# Designing a minibinder for a bacterial plasmid stabilization system protein

This site on a bacterial plasmid stabilization system protein poses a mixed chemical problem. A strand edge offers backbone groups that need precisely placed hydrogen-bond partners, while the neighboring helices present nonpolar side chains among polar and charged ones. A binder has to cover the greasy surface without leaving buried polar groups unpaired.

Target sequence: MAVTLKIHELAHQELLDAIAWYNEIQSGLGKRFQETIMLQIQKIKQHPTWFPRETIEVFKAYVPRFPYKIIYSVNDEAITIWAIAHLHRKPSYWQSREKS

Starting binder sequence: ESAARRRRYARFFRRAQSYLAANGISFEYAGSSRESLNIFLQLVNIDDDEDDLEILLDFLYSVDDDDDEDEEEELRYARRYARRQLRRIRRRQ

Folding the sequences together gives this model.
């Protein structure tokens, strides 16, 4: 059974916002951030339960070299990325997204 | 204008996701910008798999272009990206 990768619209927007932010700081830095995110998503897809839990139902994968974590859940049908969360954001701010 | 662009991207992503899912590449995605298209293409290529890129190219060349030059340019960009990535993967072997 193939597991679908889902990216919540607000997580996608957070990714776009972060890329734009890093490119304003330094040319090419947004590209490096995006590449690092894609590598972490690949690891999540290959090894969905490798990373620590954020809650009973939700996992977190820290993004190397950047102050971000990827918030995701996994079940038999899908891996859903709920947030690309800056480490200083309020804990669990993404929880309302799980009902969308 | 801007609303027309959003509708074109929504239609493109819906069609692409449907085609890719029928060929074993399953994910859900939405967006309305060139940056969103770039992220979409990278997500299709997430496994760095030659077969996934070939499926993507099959879709991209099956798309029926309207006479809108903006749509043609974006489709051309996506095709170029996919071909470049396919060449990159083949060189590693």
């Amino acid at each position: 059974m193939a597991v679908t990768l889902k990216i919540h619209e607000l997580a996608h927007q957070e990714l776009l916002d972060a890329i734009a932010w890093y490119n304003e700081i330094q040319s090419g830095l947004g590209k490096r951030f995006q590449e690092t995110i894609m590598l972490q998503i690949q690891k999540i897809k290959q090894h969905p339960t490798w990373f620590p839990r954020e809650t009973i139902e939700v996992f977190k994968a820290y993004v190397p070299r950047f102050p971000y974590k990827i918030i995701y859940s996994v079940n038999d049908e899908a891996i859903t990325i709920w947030a690309i969360a800056h480490l200083h954001r309020k804990p669990s701010y993404w929880q309302s997204r799980e009902k969308s | 204008e801007s609303a027309a662009r959003r509708r074109r991207y929504a239609r493109f992503f819906r069609r692409a996701q449907s085609y890719l899912a029928a060929n074993g590449i399953s994910f859900e995605y939405a967006g309305s910008s060139r940056e969103s298209l770039n992220i979409f293409l990278q997500l299709v290529n997430i496994d760095d798999d030659e077969d996934d890129l070939e499926i993507l190219l099959d879709f991209l060349y099956s798309v029926d272009d309207d006479d809108d030059e903006d749509e043609e340019e974006e489709l051309r960009y996506a095709r170029r990206y996919a071909r470049r990535q396919l060449r990159r993967i083949r060189r590693r072997q």

All structures and binding effects here are computed rather than measured, and may be mistaken.

In the starting design, a binder loop runs beside target Thr4, Leu5 and Lys6 and on to target His12, while binder helix 2 lies across the patch around target Met38. Each mutant is made from, and compared with, the incumbent, meaning the best design so far.

## The binder's loop and helix 2

The first mutant, Asn38→His, changes a helix 2 residue that only grazes target Gln34. The mutation is predicted to be neutral and is not kept. No reliable pose emerges to show what the histidine does.

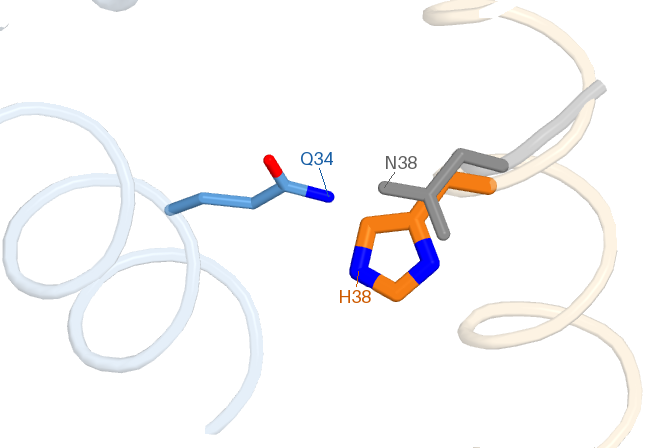
Asn38→His near target Gln34, with the old side chain in gray, the new one in orange and the target's residues in blue. In every panel, a dashed line is a polar contact in that particular model; the text follows the consensus of the predictions, so the two can differ.

The next mutant combines Tyr29→Leu, Leu43→Asp, Ile46→Thr and Asp47→Thr. Loop residue Tyr29 hydrogen-bonds to target His12, and Leu43 in helix 2 rests on target Ile7 and Met38. Just past that helix, Ile46 covers target Met38, Ile41 and Gln42, and Asp47 forms a salt bridge with target Lys45. Computed binding goes down. The new contacts are uncertain; pressing a carboxylate against nonpolar surface at position 43 is probably costly, but its effect is not isolated.

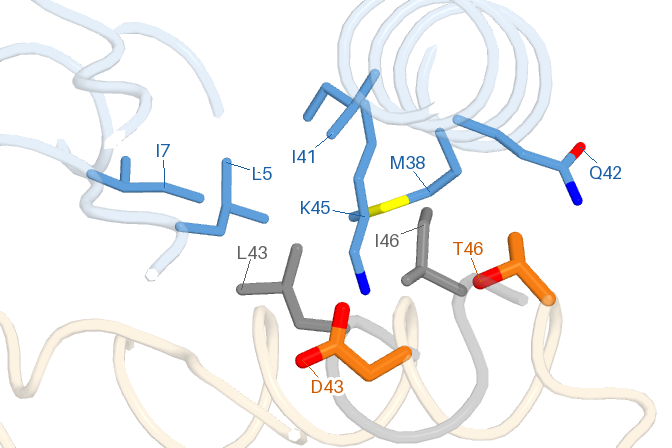
Ile46→Thr and Leu43→Asp, overlaid on the incumbent's pose, with target Ile7, Met38, Ile41 and Gln42.

Tyr29→Phe removes the hydroxyl from the ring that meets target His12, while Ser32→Trp enlarges a loop residue with no lasting target contact. Predicted binding is weaker for the pair. The mutant cannot be placed with confidence, so contacts do not explain the result.

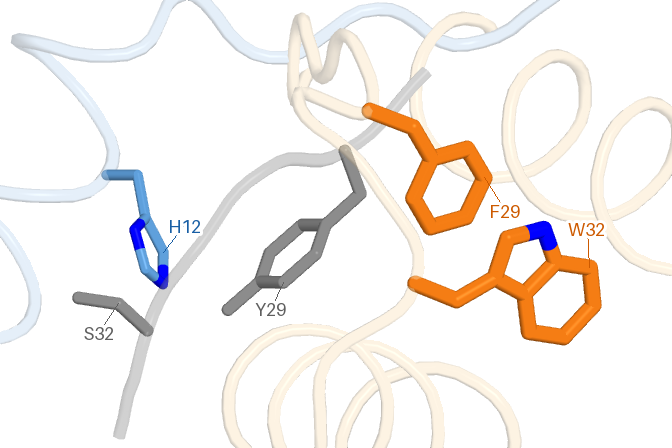
Tyr29→Phe and Ser32→Trp, overlaid on the incumbent's pose, with target His12.

Glu28→Gln comes with Ser36→Asp. Loop residue Glu28 pairs its backbone with target Leu5 and its charge with target Lys6, and Ser36 in helix 2 brushes target His12 and Leu16. The combination is predicted to be deleterious. Its geometry is unresolved, though either the lost charge pair or the new charge beside a leucine could contribute.

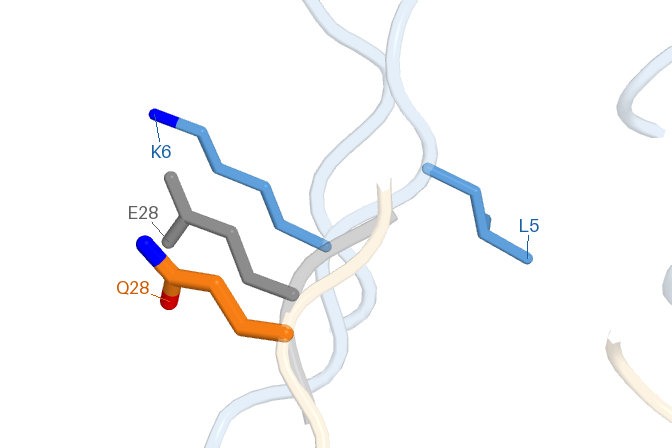
Glu28→Gln beside target Leu5 and Lys6.

Tyr29→Glu replaces the ring lying against target His12, and Leu43→Ile reshapes the side chain on target Ile7 and Met38. Computed binding falls, and no dependable pose results. Glutamate lacks a flat aromatic face and isoleucine branches closer to the backbone than leucine, so either may fit less snugly.

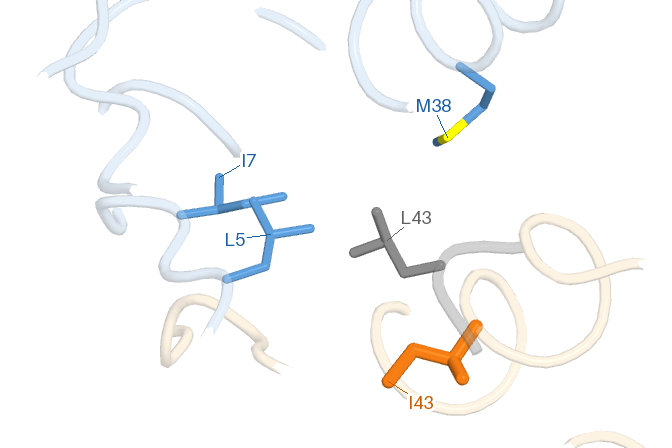
Leu43→Ile, overlaid on the incumbent's pose, with target Leu5, Ile7 and Met38.

Another mutant carries Phe27→Trp, Ala30→Pro, Ile39→Val and Asp47→Gln. In the loop, Phe27 leans on target Leu5 and the Ala30 backbone hydrogen-bonds to target His12. Ile39 in helix 2 nestles among target Leu15, Leu16 and Met38, and Asp47 pairs with target Lys45. Predicted binding is weaker. Without a trustworthy structure, a distorted loop, thinner nonpolar packing and the missing salt bridge all remain possible causes.

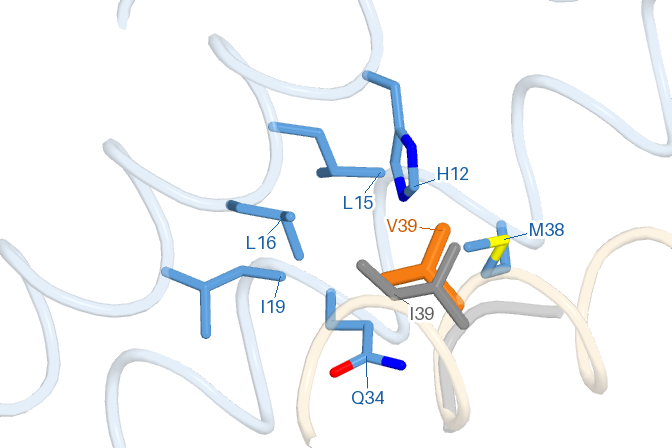
Ile39→Val among target Leu15, Leu16, Ile19 and Met38.

Phe27→Tyr, Tyr29→Asn, Ala30→Gly and Ser36→Asn together alter the loop's contacts with target Leu5 and His12, along with the serine that skims target His12 and Leu16. The set is predicted to be deleterious. Its placement is unclear, but losing the ring at position 29 or loosening the loop with glycine might be responsible.

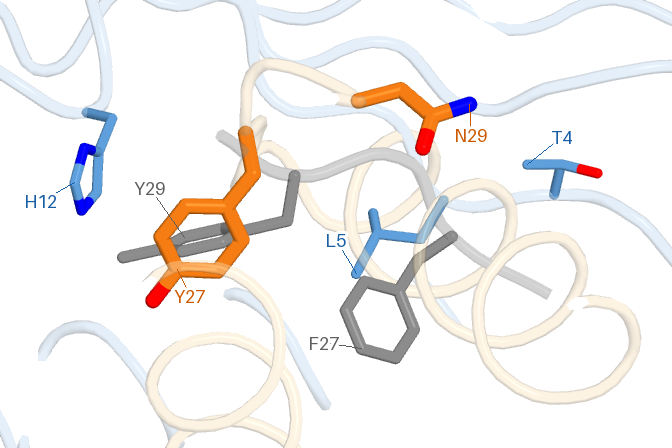
Phe27→Tyr and Tyr29→Asn, overlaid on the incumbent's pose, with target Thr4, Leu5 and His12.

Ser36→Gln lengthens that same lightly engaged serine, and Ile46→Ser shrinks the residue covering target Met38, Ile41 and Gln42. Computed binding goes down, leaving the starting design as the incumbent. The pose is uncertain, though a small polar serine would plausibly cover this greasy patch poorly.

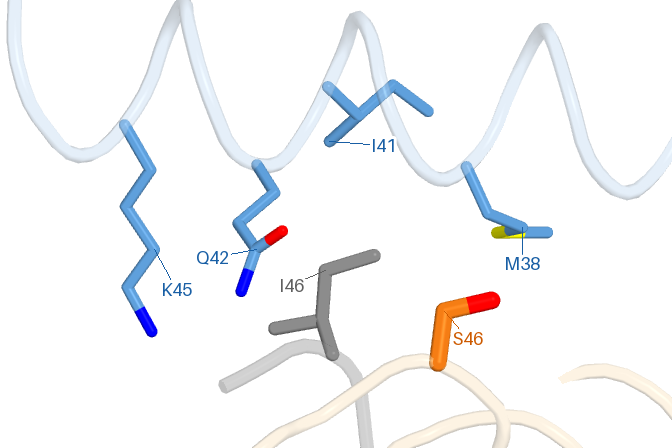
Ile46→Ser, overlaid on the incumbent's pose, with target Met38, Ile41, Gln42 and Lys45.

## The target's strand edge and the surface near its Gln34

Ser26→Pro and Phe27→Ile in the loop accompany Arg34→Pro and Asn38→Asp in helix 2. Ser26 hydrogen-bonds to target Thr4 and to the backbone of target Leu5, on which Phe27 rests. Arg34 has no consistent partner, and Asn38 hardly reaches target Gln34. Computed binding goes up, and this mutant becomes the incumbent.

Pro26 keeps the backbone bond and lies against target Ala2 and Thr4, while Asp38 hydrogen-bonds to target Gln34. Ile27 only skims the strand, and Pro34 makes no stable contact. Elsewhere, Glu28 gains contact with target Thr4 and a backbone bond to target Ile7, and Ser36 gains a hydrogen bond to target His12. Proline restricts backbone motion and may hold the loop in a shape suited to strand pairing, but no single mutation can be credited.

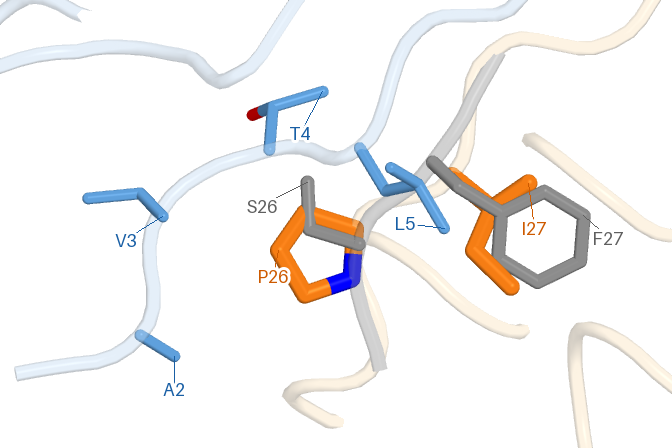
Ser26→Pro and Phe27→Ile along target Ala2, Val3, Thr4 and Leu5.

Binder Gln42→Met changes a helix 2 residue that hydrogen-bonds to target Gln34 and presses against both it and target Met38. Predicted binding is much weaker. No credible pose is available, but methionine is similar in size and cannot reproduce the amide's hydrogen bonding, which suggests that the polar tip matters.

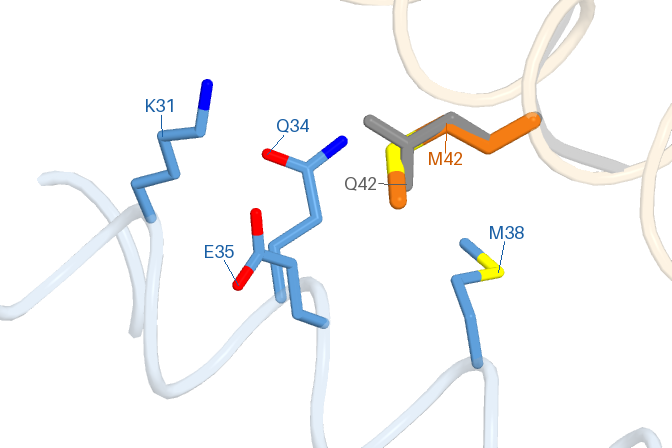
Binder Gln42→Met near target Lys31, Gln34, Glu35 and Met38.

Glu28→Ala trims the side chain lying across target Thr4 and Lys6, and Ile39→Arg replaces the one seated among target Leu15, Leu16 and Met38. The pair is predicted to be strongly deleterious, with no well-defined complex. A long, charged arginine probably suits that nonpolar seat poorly, although lost packing along the strand may also count.

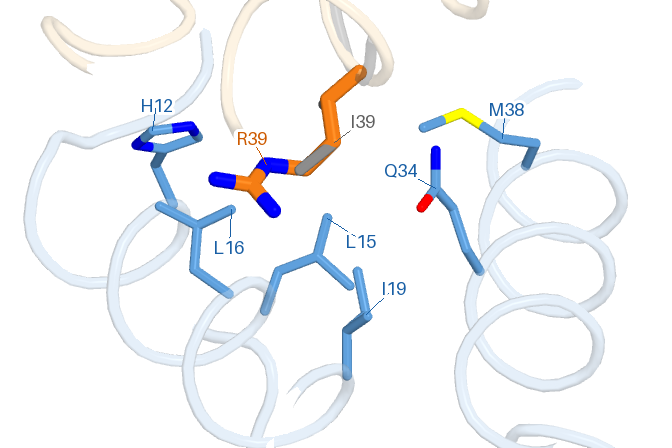
Ile39→Arg, overlaid on the incumbent's pose, with target Leu15, Leu16, Ile19 and Met38.

## Around target His12

Tyr29→Phe, now alone, alters a ring that contacts target Ile7 and His12 and hydrogen-bonds to the histidine. Computed binding goes up sharply, and the mutation joins the incumbent. Phe29 keeps both packing contacts without the hydrogen bond, and Asp47 now also rests against target Lys45. One reading is that the hydroxyl costs more to strip of water than its bond repays.

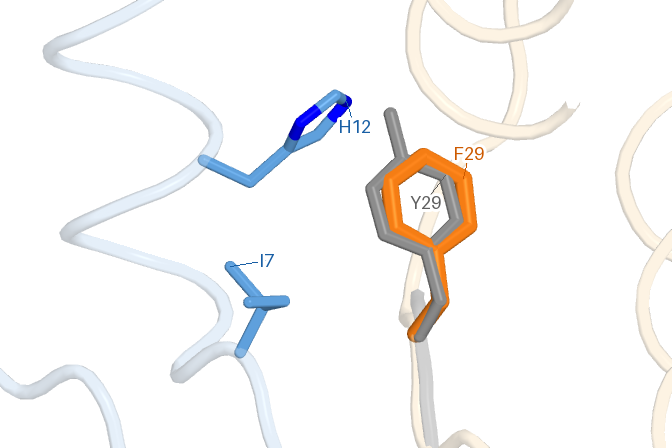
Tyr29→Phe beside target Ile7 and His12.

Ser32→Trp in the loop and Glu74→Met in helix 4 both replace residues with no persistent target contact. Predicted binding is stronger, and both are carried forward. Trp32 spreads over target Glu9, His12, Gln13 and Leu16, and Ser36 adds packing against target His12. Met74 remains unengaged, so the broad indole ring is the likelier contributor, though it is not tested alone.

Phe29 and Trp32 are the very pair that lowers computed binding in the starting design. Their value apparently depends on the surrounding sequence, perhaps on how the loop sits against the strand.

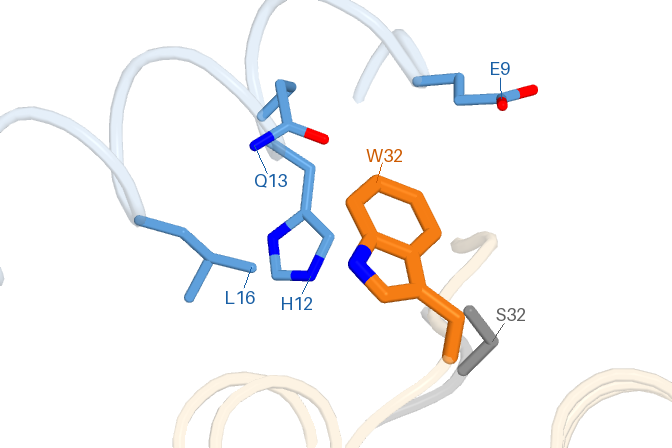
Ser32→Trp with target Glu9, His12, Gln13 and Leu16.

Phe13→Gly changes a helix 1 residue with no regular target contact, and Ala30→Asn a loop residue that now just brushes target His12. Computed binding drops steeply. Although the Asn30 backbone hydrogen-bonds to that histidine, Trp32 loses its hold on target Glu9, His12 and Gln13. The lost packing may outweigh the new bond, and glycine may also destabilize helix 1.

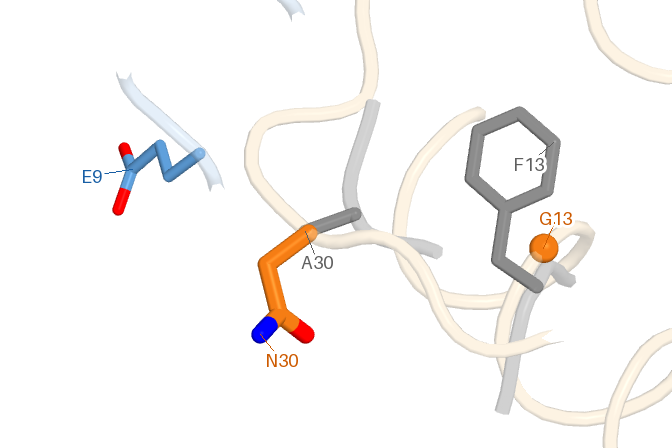
Ala30→Asn and Phe13→Gly, with target Glu9.

## Along the strand and across the target helices

Glu28→Arg, Phe29→Tyr, Asp38→His and Gln42→Met arrive in one mutant. Glu28 lies on target Thr4 and Lys6, Phe29 meets target Ile7 and His12, and binder Asp38 and Gln42 both hydrogen-bond to target Gln34. The combination is predicted to be highly deleterious, and its contacts cannot be assigned. This agrees with the single mutants at positions 29 and 42, and arginine might additionally repel target Lys6.

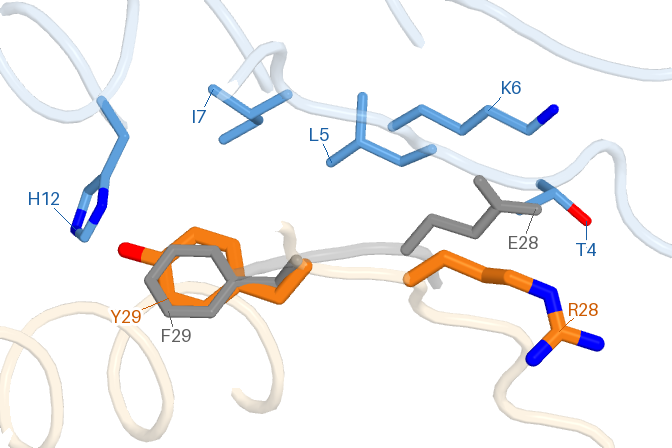
Glu28→Arg and Phe29→Tyr with target Thr4, Lys6, Ile7 and His12.

Ile25→Val shortens a loop residue that has no sustained contact with the target. Predicted binding is essentially unchanged, and the incumbent keeps its isoleucine. Valine is equally unengaged, which probably explains the indifference.

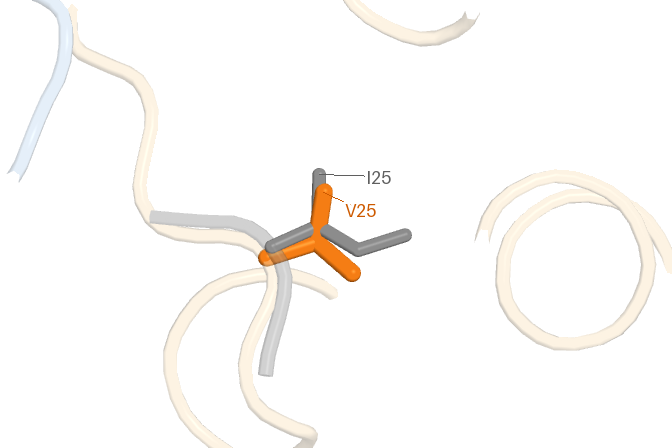
Ile25→Val, with no target residue close enough to be drawn.

Ile27→Thr and Glu28→His alter neighbors at the strand edge, where Ile27 lightly touches target Thr4 and Leu5 and Glu28 pairs its backbone with target Leu5 and Ile7. Computed binding goes down by a wide margin, and the bound arrangement is uncertain. Both new residues can still form backbone bonds, so the cause may lie in side-chain fit or loop shape.

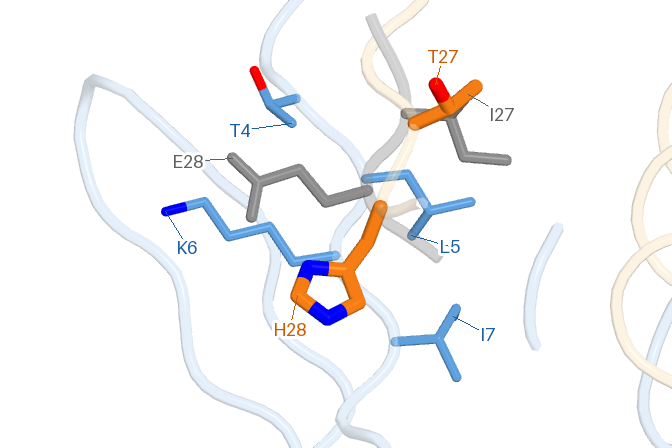
Glu28→His and Ile27→Thr, overlaid on the incumbent's pose, with target Thr4, Leu5, Lys6 and Ile7.

Binder Glu35→Asp shortens a helix 2 residue that grazes target Leu16, while Ile46→Tyr enlarges the one on target Met38, Ile41 and Gln42. Predicted binding is far weaker. No firm pose shows why, but tyrosine may be too bulky for the space that isoleucine fills.

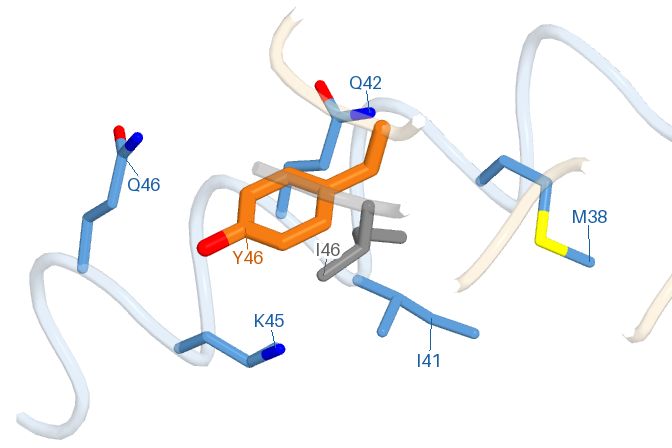
Ile46→Tyr near target Met38, Ile41, Gln42 and Lys45.

## The whole interface

The best design overall carries Ser26→Pro, Phe27→Ile, Tyr29→Phe, Ser32→Trp, Arg34→Pro, Asn38→Asp and Glu74→Met. Its predicted binding is far stronger than that of the starting design, and its interface is modelled with confidence.

Final binder sequence: ESAARRRRYARFFRRAQSYLAANGIPIEFAGWSPESLDIFLQLVNIDDDEDDLEILLDFLYSVDDDDDEDEEEMLRYARRYARRQLRRIRRRQ

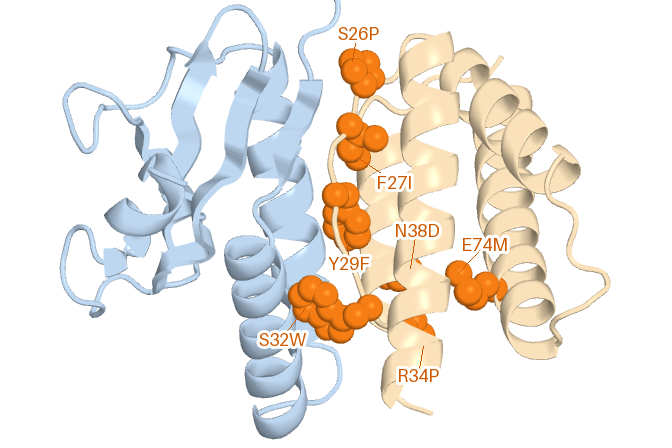
The whole final complex, with the target in pale blue, the binder in pale orange and the side chains that differ from the start as orange spheres.

The predictions favor a loop that pairs its backbone with target Leu5 and Ile7, here through Pro26 and Glu28. With that loop in place, they favor aromatic rings around target His12: phenylalanine rather than tyrosine at binder position 29, and probably tryptophan at 32. Around target Met38, the favored design keeps aliphatic Ile39, Leu43 and Ile46. Polar partners border this patch, with binder Ser36 bonding to target His12, binder Asp38 and Gln42 to target Gln34, and binder Asp47 pairing with target Lys45.

The predictions argue directly against swapping the amide at binder position 42 for methionine. Less certainly, because these mutations come in combinations, they disfavor charge at 39 or 43, small polar or bulky aromatic residues at 46, replacing Glu28, and changes that dislodge Trp32 from the target helix.